# Tuning a minibinder against Jumonji domain containing 4

The surface this binder covers on Jumonji domain containing 4, an amniote protein, is mostly helical, with hydrophobic patches among charged side chains and loops. A 68-residue minibinder lays three strands and a helix across it.

Target sequence: MEDTISINHNWVNGCNLANMWHFLQQELCAVQQEVSEWRDTMPDWHHHCQVIMKSCSGINFEEFYQFLKVIAERRLLLVKKIGPGELQCSEDFGLGLQHTIFDISRIAEVLASVVVNPDFQRVDTSRFLPQPEDLLQQLQEALATTEPL

Starting binder: SDDDDEEVYVIVNENKELGQKMIPVLRRFKDEDGNPVEEFKAQMFGPDPEAFRREVVRRYLRRHFGIN

Here is the predicted structure of the unmutated complex.
Amino acid sequence: MEDTISINHNWVNGCNLANMWHFLQQELCAVQQEVSEWRDTMPDWHHHCQVIMKSCSGINFEEFYQFLKVIAERRLLLVKKIGPGELQCSEDFGLGLQHTIFDISRIAEVLASVVVNPDFQRVDTSRFLPQPEDLLQQLQEALATTEPL
Amino acid sequence: SDDDDEEVYVIVNENKELGQKMIPVLRRFKDEDGNPVEEFKAQMFGPDPEAFRREVVRRYLRRHFGIN
Repeated sequence: MEDTISINHNWVNGCNLANMWHFLQQELCAVQQEVSEWRDTMPDWHHHCQVIMKSCSGINFEEFYQFLKVIAERRLLLVKKIGPGELQCSEDFGLGLQHTIFDISRIAEVLASVVVNPDFQRVDTSRFLPQPEDLLQQLQEALATTEPL
Repeated sequence: SDDDDEEVYVIVNENKELGQKMIPVLRRFKDEDGNPVEEFKAQMFGPDPEAFRREVVRRYLRRHFGIN
């Protein structure tokens, strides 16, 4: 019967990756406020905030990027398979070219916000494959080659 | 396929003393009008999520830095 649970539930109709990103930024901000008095004295303070946020919410910024990457790469592959001018695919399979382009656009917007986020910039991304900015470029190139005038 | 593109990422933060759990789920489906919809659900169980965060912080600081 508790379908509308107290403030402890984040049910979002029509939610998307942007809502997840917003949630994680809010959680990190709350963690940072709790430990703000040690910001200048604790070695690796920003890293510890990421670990604490993961303990609270179950995911950190690196893992959010990996999540975006998985989805993004699937959509980029679909664009290759569909090819230009496949109108039947967009209607008959429910995830045709228009739907895939829309997804790529949304992922690119979120990823653009991620790569410029100051806290994400403090994450060690040296071992990421692809690099976040390279993935963003791939998404933007896909949009540029498939957008109509 | 209409409903086979669901992507699920399950995050389980099991702290038995605090009872806090988050399960983000990303789903894709079509609404009543046939429009594609993504749904993100994040649940934080427990009566006071700020108290949970404060206790997670307190335990982390004590364990790693000896701070009370």

All structures and outcomes here come from prediction, not from measurements of binding. Each variant is made from the best design so far and compared with it. Mutated residues are the binder's, and the residues they touch are the target's.

## 1. Pro24 to Met

Problem: Pro24, in the second strand, rests on target Met20. What does methionine do here?

Solution: The mutation is computed to be favorable and is kept. The pose shifts, Met24 meets Phe23 and Ser57, and the binder's first strand gains contacts. Methionine probably offers both longer reach and a backbone better suited to a strand.

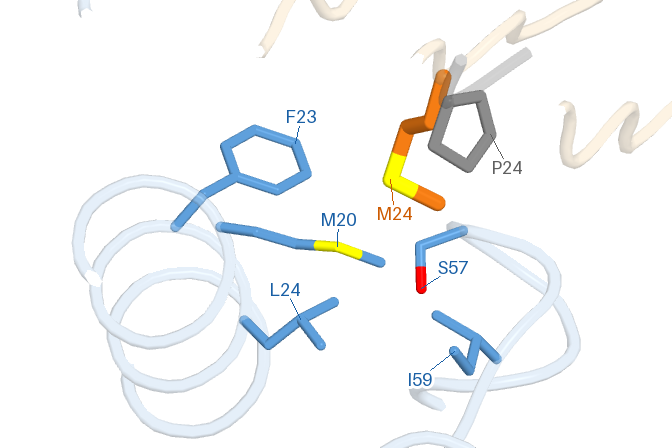
Pro24 to Met near Met20, Phe23 and Ser57, with the old side chain gray, the new one orange and target residues blue. Each close-up shows one of several predicted models, with close polar atoms joined by dashes; only those that persist from model to model count as bonds in the text.

## 2. Phe40 to Tyr

Problem: Phe40, in the third strand, lies against Asn19, Met20 and Phe23. What if it gains a hydroxyl?

Solution: Tyrosine is predicted to be harmful, so Phe40 stays. Tyr40 touches Asn16 and Met20 but loses Asn19 and Phe23. The polar tip may displace the ring from its hydrophobic seat.

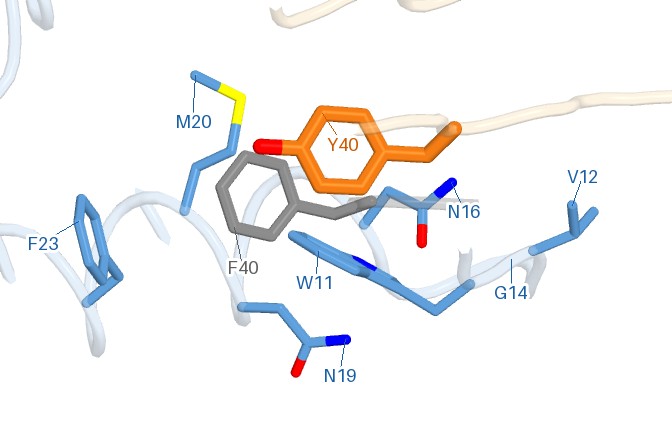
Phe40 to Tyr beside Asn16, Asn19, Met20 and Phe23.

## 3. Tyr9 to Arg, Leu26 to Asp, Glu39 to Tyr

Problem: Tyr9, in the first strand, covers Phe67 and Ile71. Leu26 touches Leu17 and Phe67, while Glu39 only grazes the target. How does replacing all three fare?

Solution: The set is computed to be strongly unfavorable and is dropped. The pose changes, and none of the new residues holds a steady contact. Putting charges on a hydrophobic patch is a plausible cause.

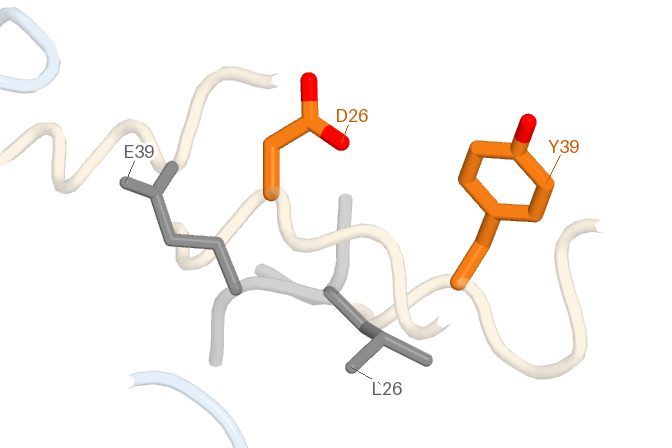
Glu39 to Tyr and Leu26 to Asp, with the old binder overlaid on the new pose and no target residue near enough to draw.

## 4. Val37 to Ala, Ala42 to Val, Gln43 to Glu

Problem: In the third strand, Val37 has no steady partner, Ala42 touches Phe23, and Gln43 touches Trp11. What follows from changing them together?

Solution: The trio is predicted to be helpful and carries forward. Val42 keeps Phe23 and adds a backbone hydrogen bond with His9, Glu43 brushes Ile7 and Asn8, and Ala37 stays free. Valine's preference for strands may help, but no mutation can be credited alone.

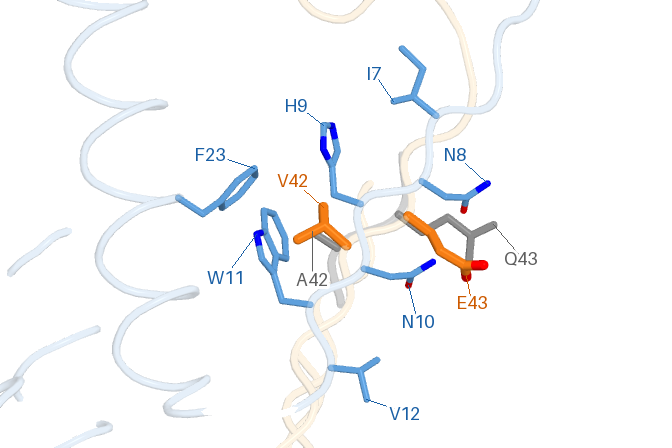
Ala42 to Val and Gln43 to Glu near His9, Trp11 and Phe23.

## 5. Arg54 to Lys

Problem: Arg54, on the helix, leans on Glu34. Does the choice of positive side chain matter?

Solution: The swap is predicted to be harmless but brings no gain, so Arg54 remains. Lys54 forms a salt bridge with Glu34, which may be too exposed to add much.

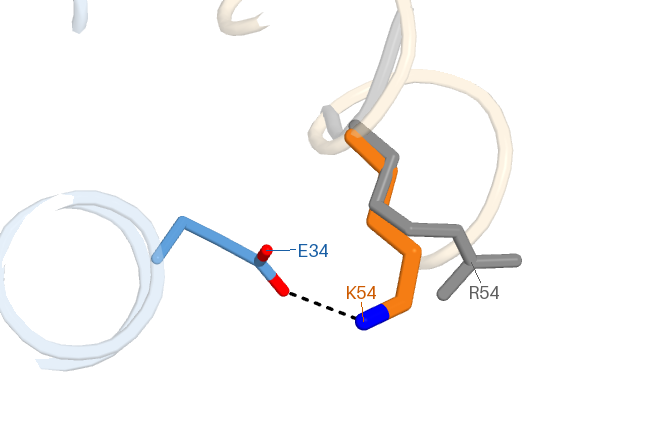
Arg54 to Lys beside Glu34.

## 6. Arg28 to Phe

Problem: Arg28, in the second strand, pairs with Asp103 but sits near positively charged Arg75. How does a neutral ring compare?

Solution: Phenylalanine is computed to be favorable and joins the design. It settles on Ile71, while binder Glu7 gains contact with Arg74. Hydrophobic packing and less repulsion apparently outweigh the lost salt bridge.

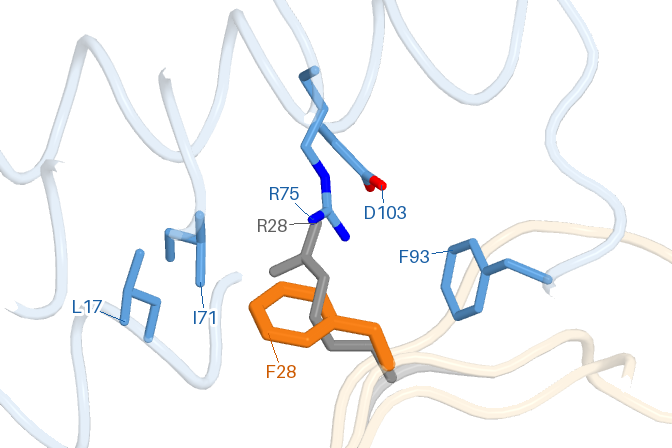
Arg28 to Phe near Ile71, Arg75 and Asp103.

## 7. Glu7 to Lys

Problem: Glu7, in the first strand, forms salt bridges with Arg74 and Arg75. What does reversing its charge do?

Solution: The reversal is computed to be unfavorable, and Glu7 stays. Both bridges vanish and Lys7 sits near Arg74, so attraction likely turns into repulsion.

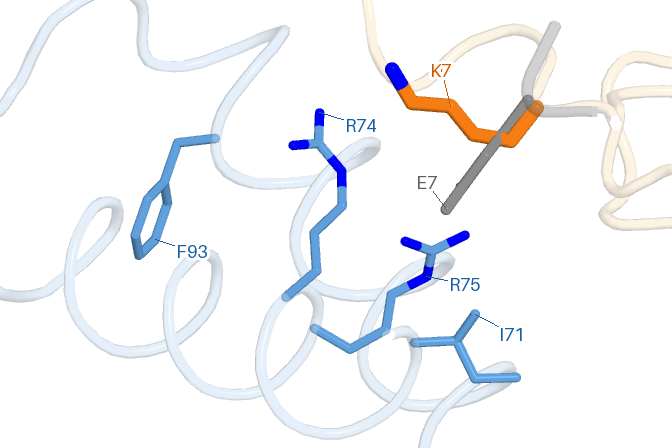
Glu7 to Lys beside Arg74 and Arg75.

## 8. Tyr9 to Trp, Arg53 to Lys, Arg54 to Lys

Problem: Tyr9 covers Phe67 and Ile71. Arg53 bridges to Glu27 and touches Ala30, Val31, Glu34 and Cys56, while Arg54 meets Glu34. What do similar residues do?

Solution: Together they are predicted to be harmless, with no advantage, and are not adopted. Trp9 also reaches Val70 and Arg74. Lys53 keeps its salt bridge but loses Val31 and Glu34, so gains and losses may cancel.

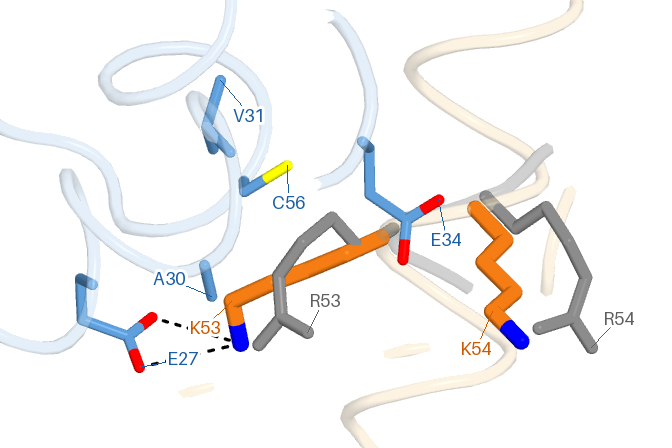
Arg53 to Lys and Arg54 to Lys near Glu27, Val31 and Glu34.

## 9. Gly46 to Ala

Problem: Gly46, in a loop, barely reaches Thr4. What does a methyl group change?

Solution: Alanine is predicted to be harmful and is discarded. It merely grazes Ile5, so contacts do not explain the result. The loop may need glycine's flexibility.

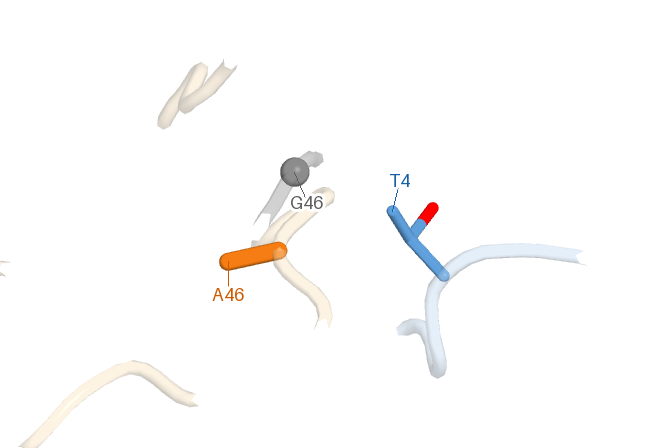
Gly46 to Ala near Thr4.

## 10. Phe29 to Arg, Phe52 to Tyr, Tyr60 to Asn

Problem: Phe29 has no steady partner. On the helix, Phe52 touches Cys56, and Tyr60 lies against His48, Val51 and Ile52, hydrogen bonding to the histidine. How do more polar replacements fare?

Solution: This variant is computed to be unfavorable and is set aside. Arg29 stays free, and Tyr52 adds a hydrogen bond to the Ser55 backbone. Asn60 retains only Ile52, making the lost ring a likely contributor.

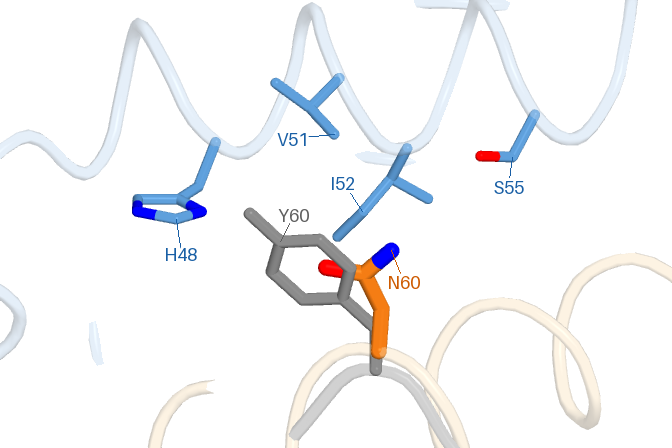
Tyr60 to Asn beside His48, Val51 and Ile52.

## 11. Asp4 to Lys, Tyr9 to His, Leu26 to Lys

Problem: Asp4, in a loop, skims Phe93, while Tyr9 and Leu26 share Phe67. What happens when all three change?

Solution: The combination is predicted to be very harmful and is dropped. The pose shifts, Lys4 and His9 lack steady contacts, and Lys26 holds only Phe67. Binder Glu7 also loses both salt bridges, suggesting that the first strand is dislodged.

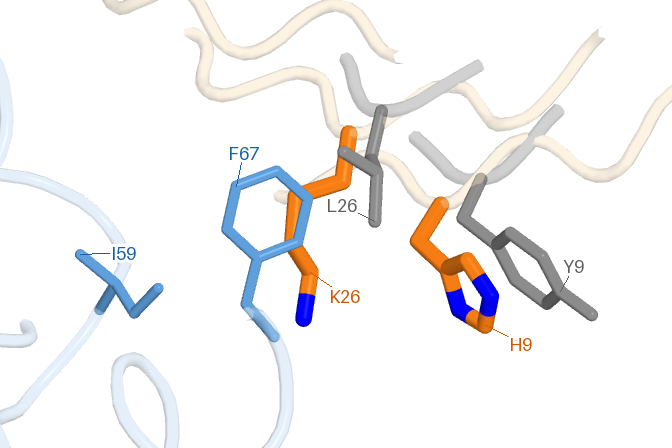
Leu26 to Lys and Tyr9 to His near Ile59 and Phe67, with the old binder overlaid on the new pose.

## 12. Asn35 to Tyr, Arg53 to Asp, Phe65 to Ser

Problem: Asn35, in the third strand, brushes His99. On the helix, Arg53 pairs with Glu27, and Phe65 covers Met42 and His48. What is the joint effect?

Solution: It is computed to be strongly unfavorable, and none is kept. In a shifted pose, Tyr35 gains contacts around His99 and Asp103, but Asp53 loses its partners and Ser65 touches only Trp38. An acid near the target's glutamates and a missing ring probably weaken the helix's hold.

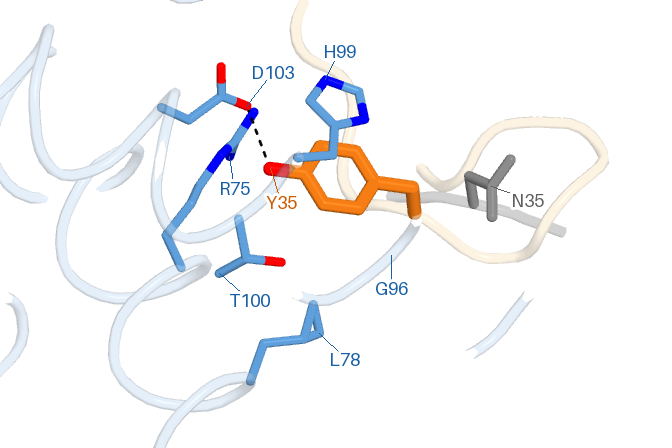
Asn35 to Tyr near Leu78, His99 and Asp103, with the old binder overlaid on the new pose.

## 13. Tyr9 to Leu, Asn13 to Asp, Lys30 to Arg

Problem: Tyr9 covers Phe67 and Ile71. Asn13 hydrogen bonds to the backbone of Ser55 and Cys56, and Lys30 to that of Gly94. How do these substitutions compare?

Solution: They are predicted to be very harmful and are discarded. Leu9 trades Ile71 for Met20, and Arg30 turns from Gly94 to bond with His99 and Asp103. Asp13 loses its backbone bonds, plausibly because aspartate cannot donate them.

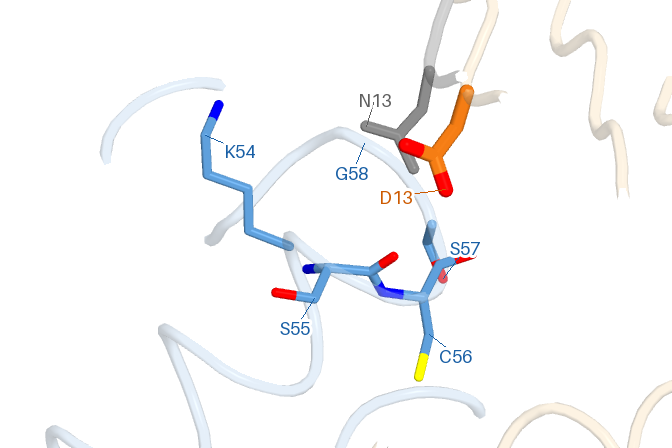
Asn13 to Asp beside Ser55, Cys56 and Ser57.

## 14. Met44 to Leu

Problem: Met44, in the third strand, touches Ile7 and Phe23. What does a branched side chain do?

Solution: Leucine is computed to be neutral, so Met44 remains. Leu44 only skims Thr4 and Ile5, suggesting that methionine's contacts contribute little.

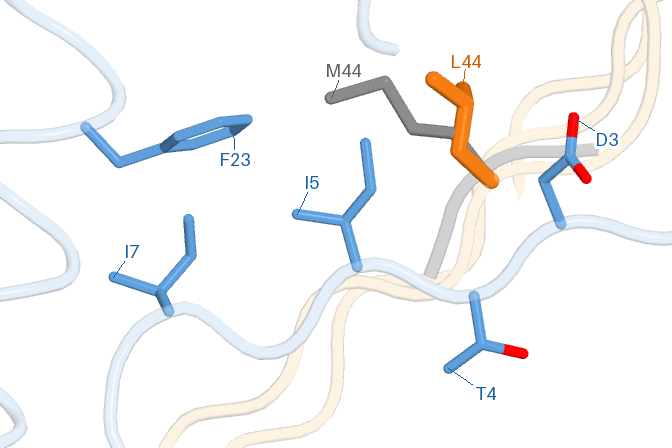
Met44 to Leu near Thr4, Ile5, Ile7 and Phe23.

## 15. Asp3 to Asn, Phe45 to Ser, Phe52 to Ala

Problem: Asp3 has no steady partner, Phe45 grazes Thr4, and Phe52 touches Cys56. How much do they matter?

Solution: Replacing them is computed to be strongly unfavorable, so all three stay. None of the new residues holds a steady contact. So little lost contact hardly explains the drop, and the rings may also support the binder's fold.

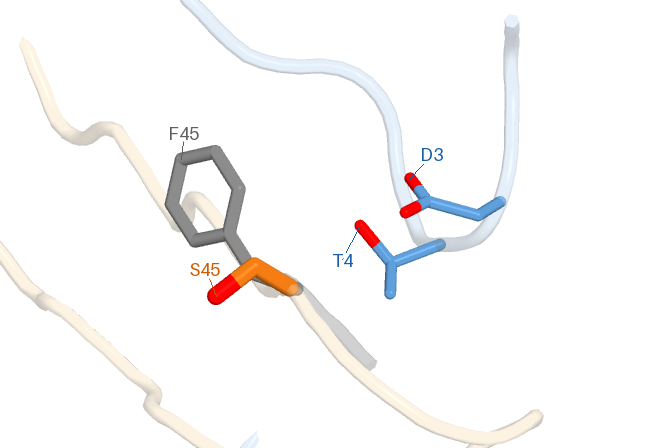
Phe45 to Ser near target Asp3 and Thr4.

## 16. Tyr9 to Ile, Phe29 to Tyr, Pro36 to Trp

Problem: Tyr9 spans Phe67 and Ile71, Phe29 has no steady partner, and Pro36 rests on His99 and Phe102. What does this reshaping do?

Solution: The variant is predicted to be harmful and is not kept. The pose shifts and Tyr29 stays free. Trp36 hydrogen bonds to His99 but loses Phe102, and Ile9 loses Ile71. Either loss could contribute.

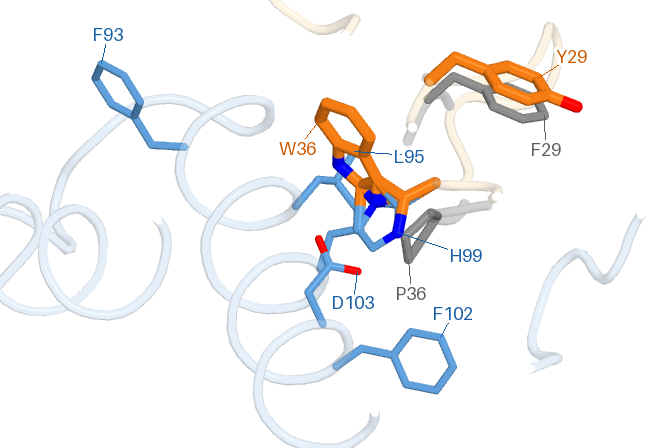
Pro36 to Trp and Phe29 to Tyr near His99 and Phe102.

## 17. Asp5 to Glu, Glu7 to Gln, Phe40 to Leu

Problem: Asp5 brushes Phe93 and Gly94, Glu7 pairs with two arginines, and Phe40 touches Asn16, Asn19, Met20 and Phe23. How do related side chains fare?

Solution: The set is computed to be strongly unfavorable and is dropped. Glu5 has no steady contact, Gln7 replaces the salt bridges with a hydrogen bond to Arg75, and Leu40 keeps only Met20. The last two echo the earlier single mutations at these positions.

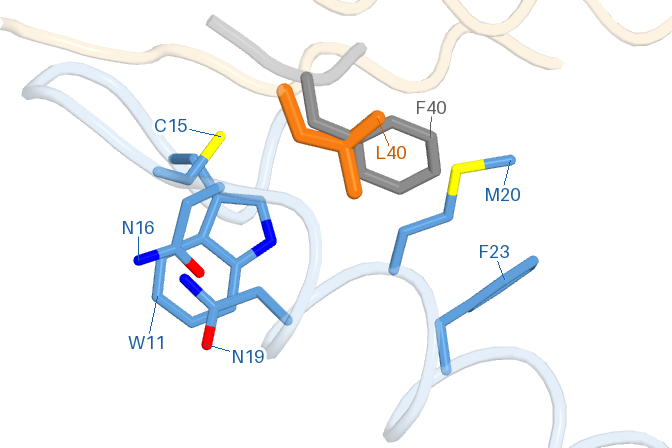
Phe40 to Leu beside Asn16, Asn19, Met20 and Phe23.

## 18. Tyr9 to Ile, Met44 to Lys, Gly46 to His

Problem: Tyr9 covers Phe67 and Ile71, Met44 meets Ile7 and Phe23, and Gly46 skims Thr4. What comes of changing them together?

Solution: The result is predicted to be very harmful and is set aside. Lys44 gains a salt bridge with Glu27, but Ile9 loses Ile71 and His46 only brushes target Asp3. Losing glycine may matter, as it did with alanine.

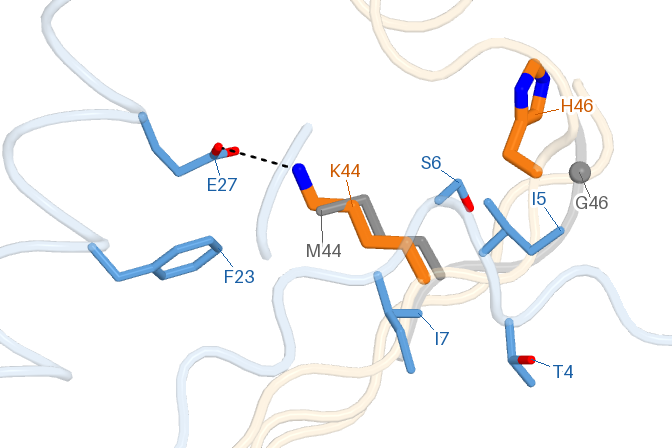
Met44 to Lys and Gly46 to His near Thr4, Phe23 and Glu27.

## What this target wants

The best design is variant 6, carrying Pro24 to Met, Arg28 to Phe, Val37 to Ala, Ala42 to Val and Gln43 to Glu. It is predicted to be far better than the start, with a confidently modelled interface.

Final binder: SDDDDEEVYVIVNENKELGQKMIMVLRFFKDEDGNPAEEFKVEMFGPDPEAFRREVVRRYLRRHFGIN

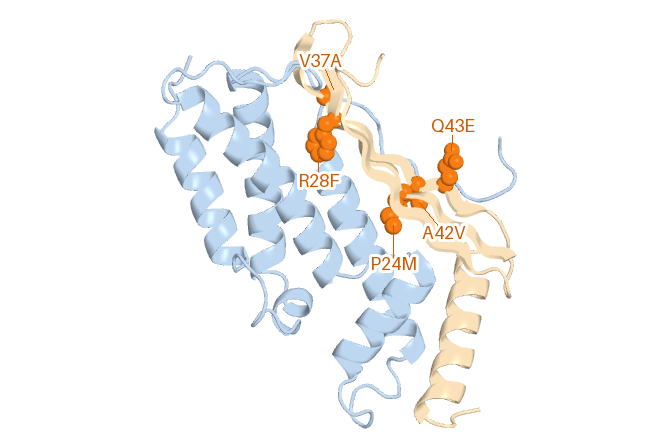
The final complex, with the target pale blue, the binder pale orange and side chains that differ from the start as orange spheres.

The predictions favor hydrophobic cover on two patches. Binder Met24 and Phe40 sit around target Phe23, while binder Tyr9, Leu26 and Phe28 cover target Leu17, Phe67 and Ile71. A large aromatic appears to suit position 9, although it is never mutated alone. Position 7 favors an acid facing target Arg74 and Arg75.

With evidence only from combined mutations, the predictions also favor the binder's hydrogen bond donor Asn13, a positive residue at 53 facing target Glu27, and rings at 52, 60 and 65. Binder positions 44 and 54 tolerate conservative swaps.

The changes to avoid, by these predictions, are charges on the hydrophobic patches, a hydroxyl on binder Phe40, a positive residue at position 7 and the loss of binder Gly46.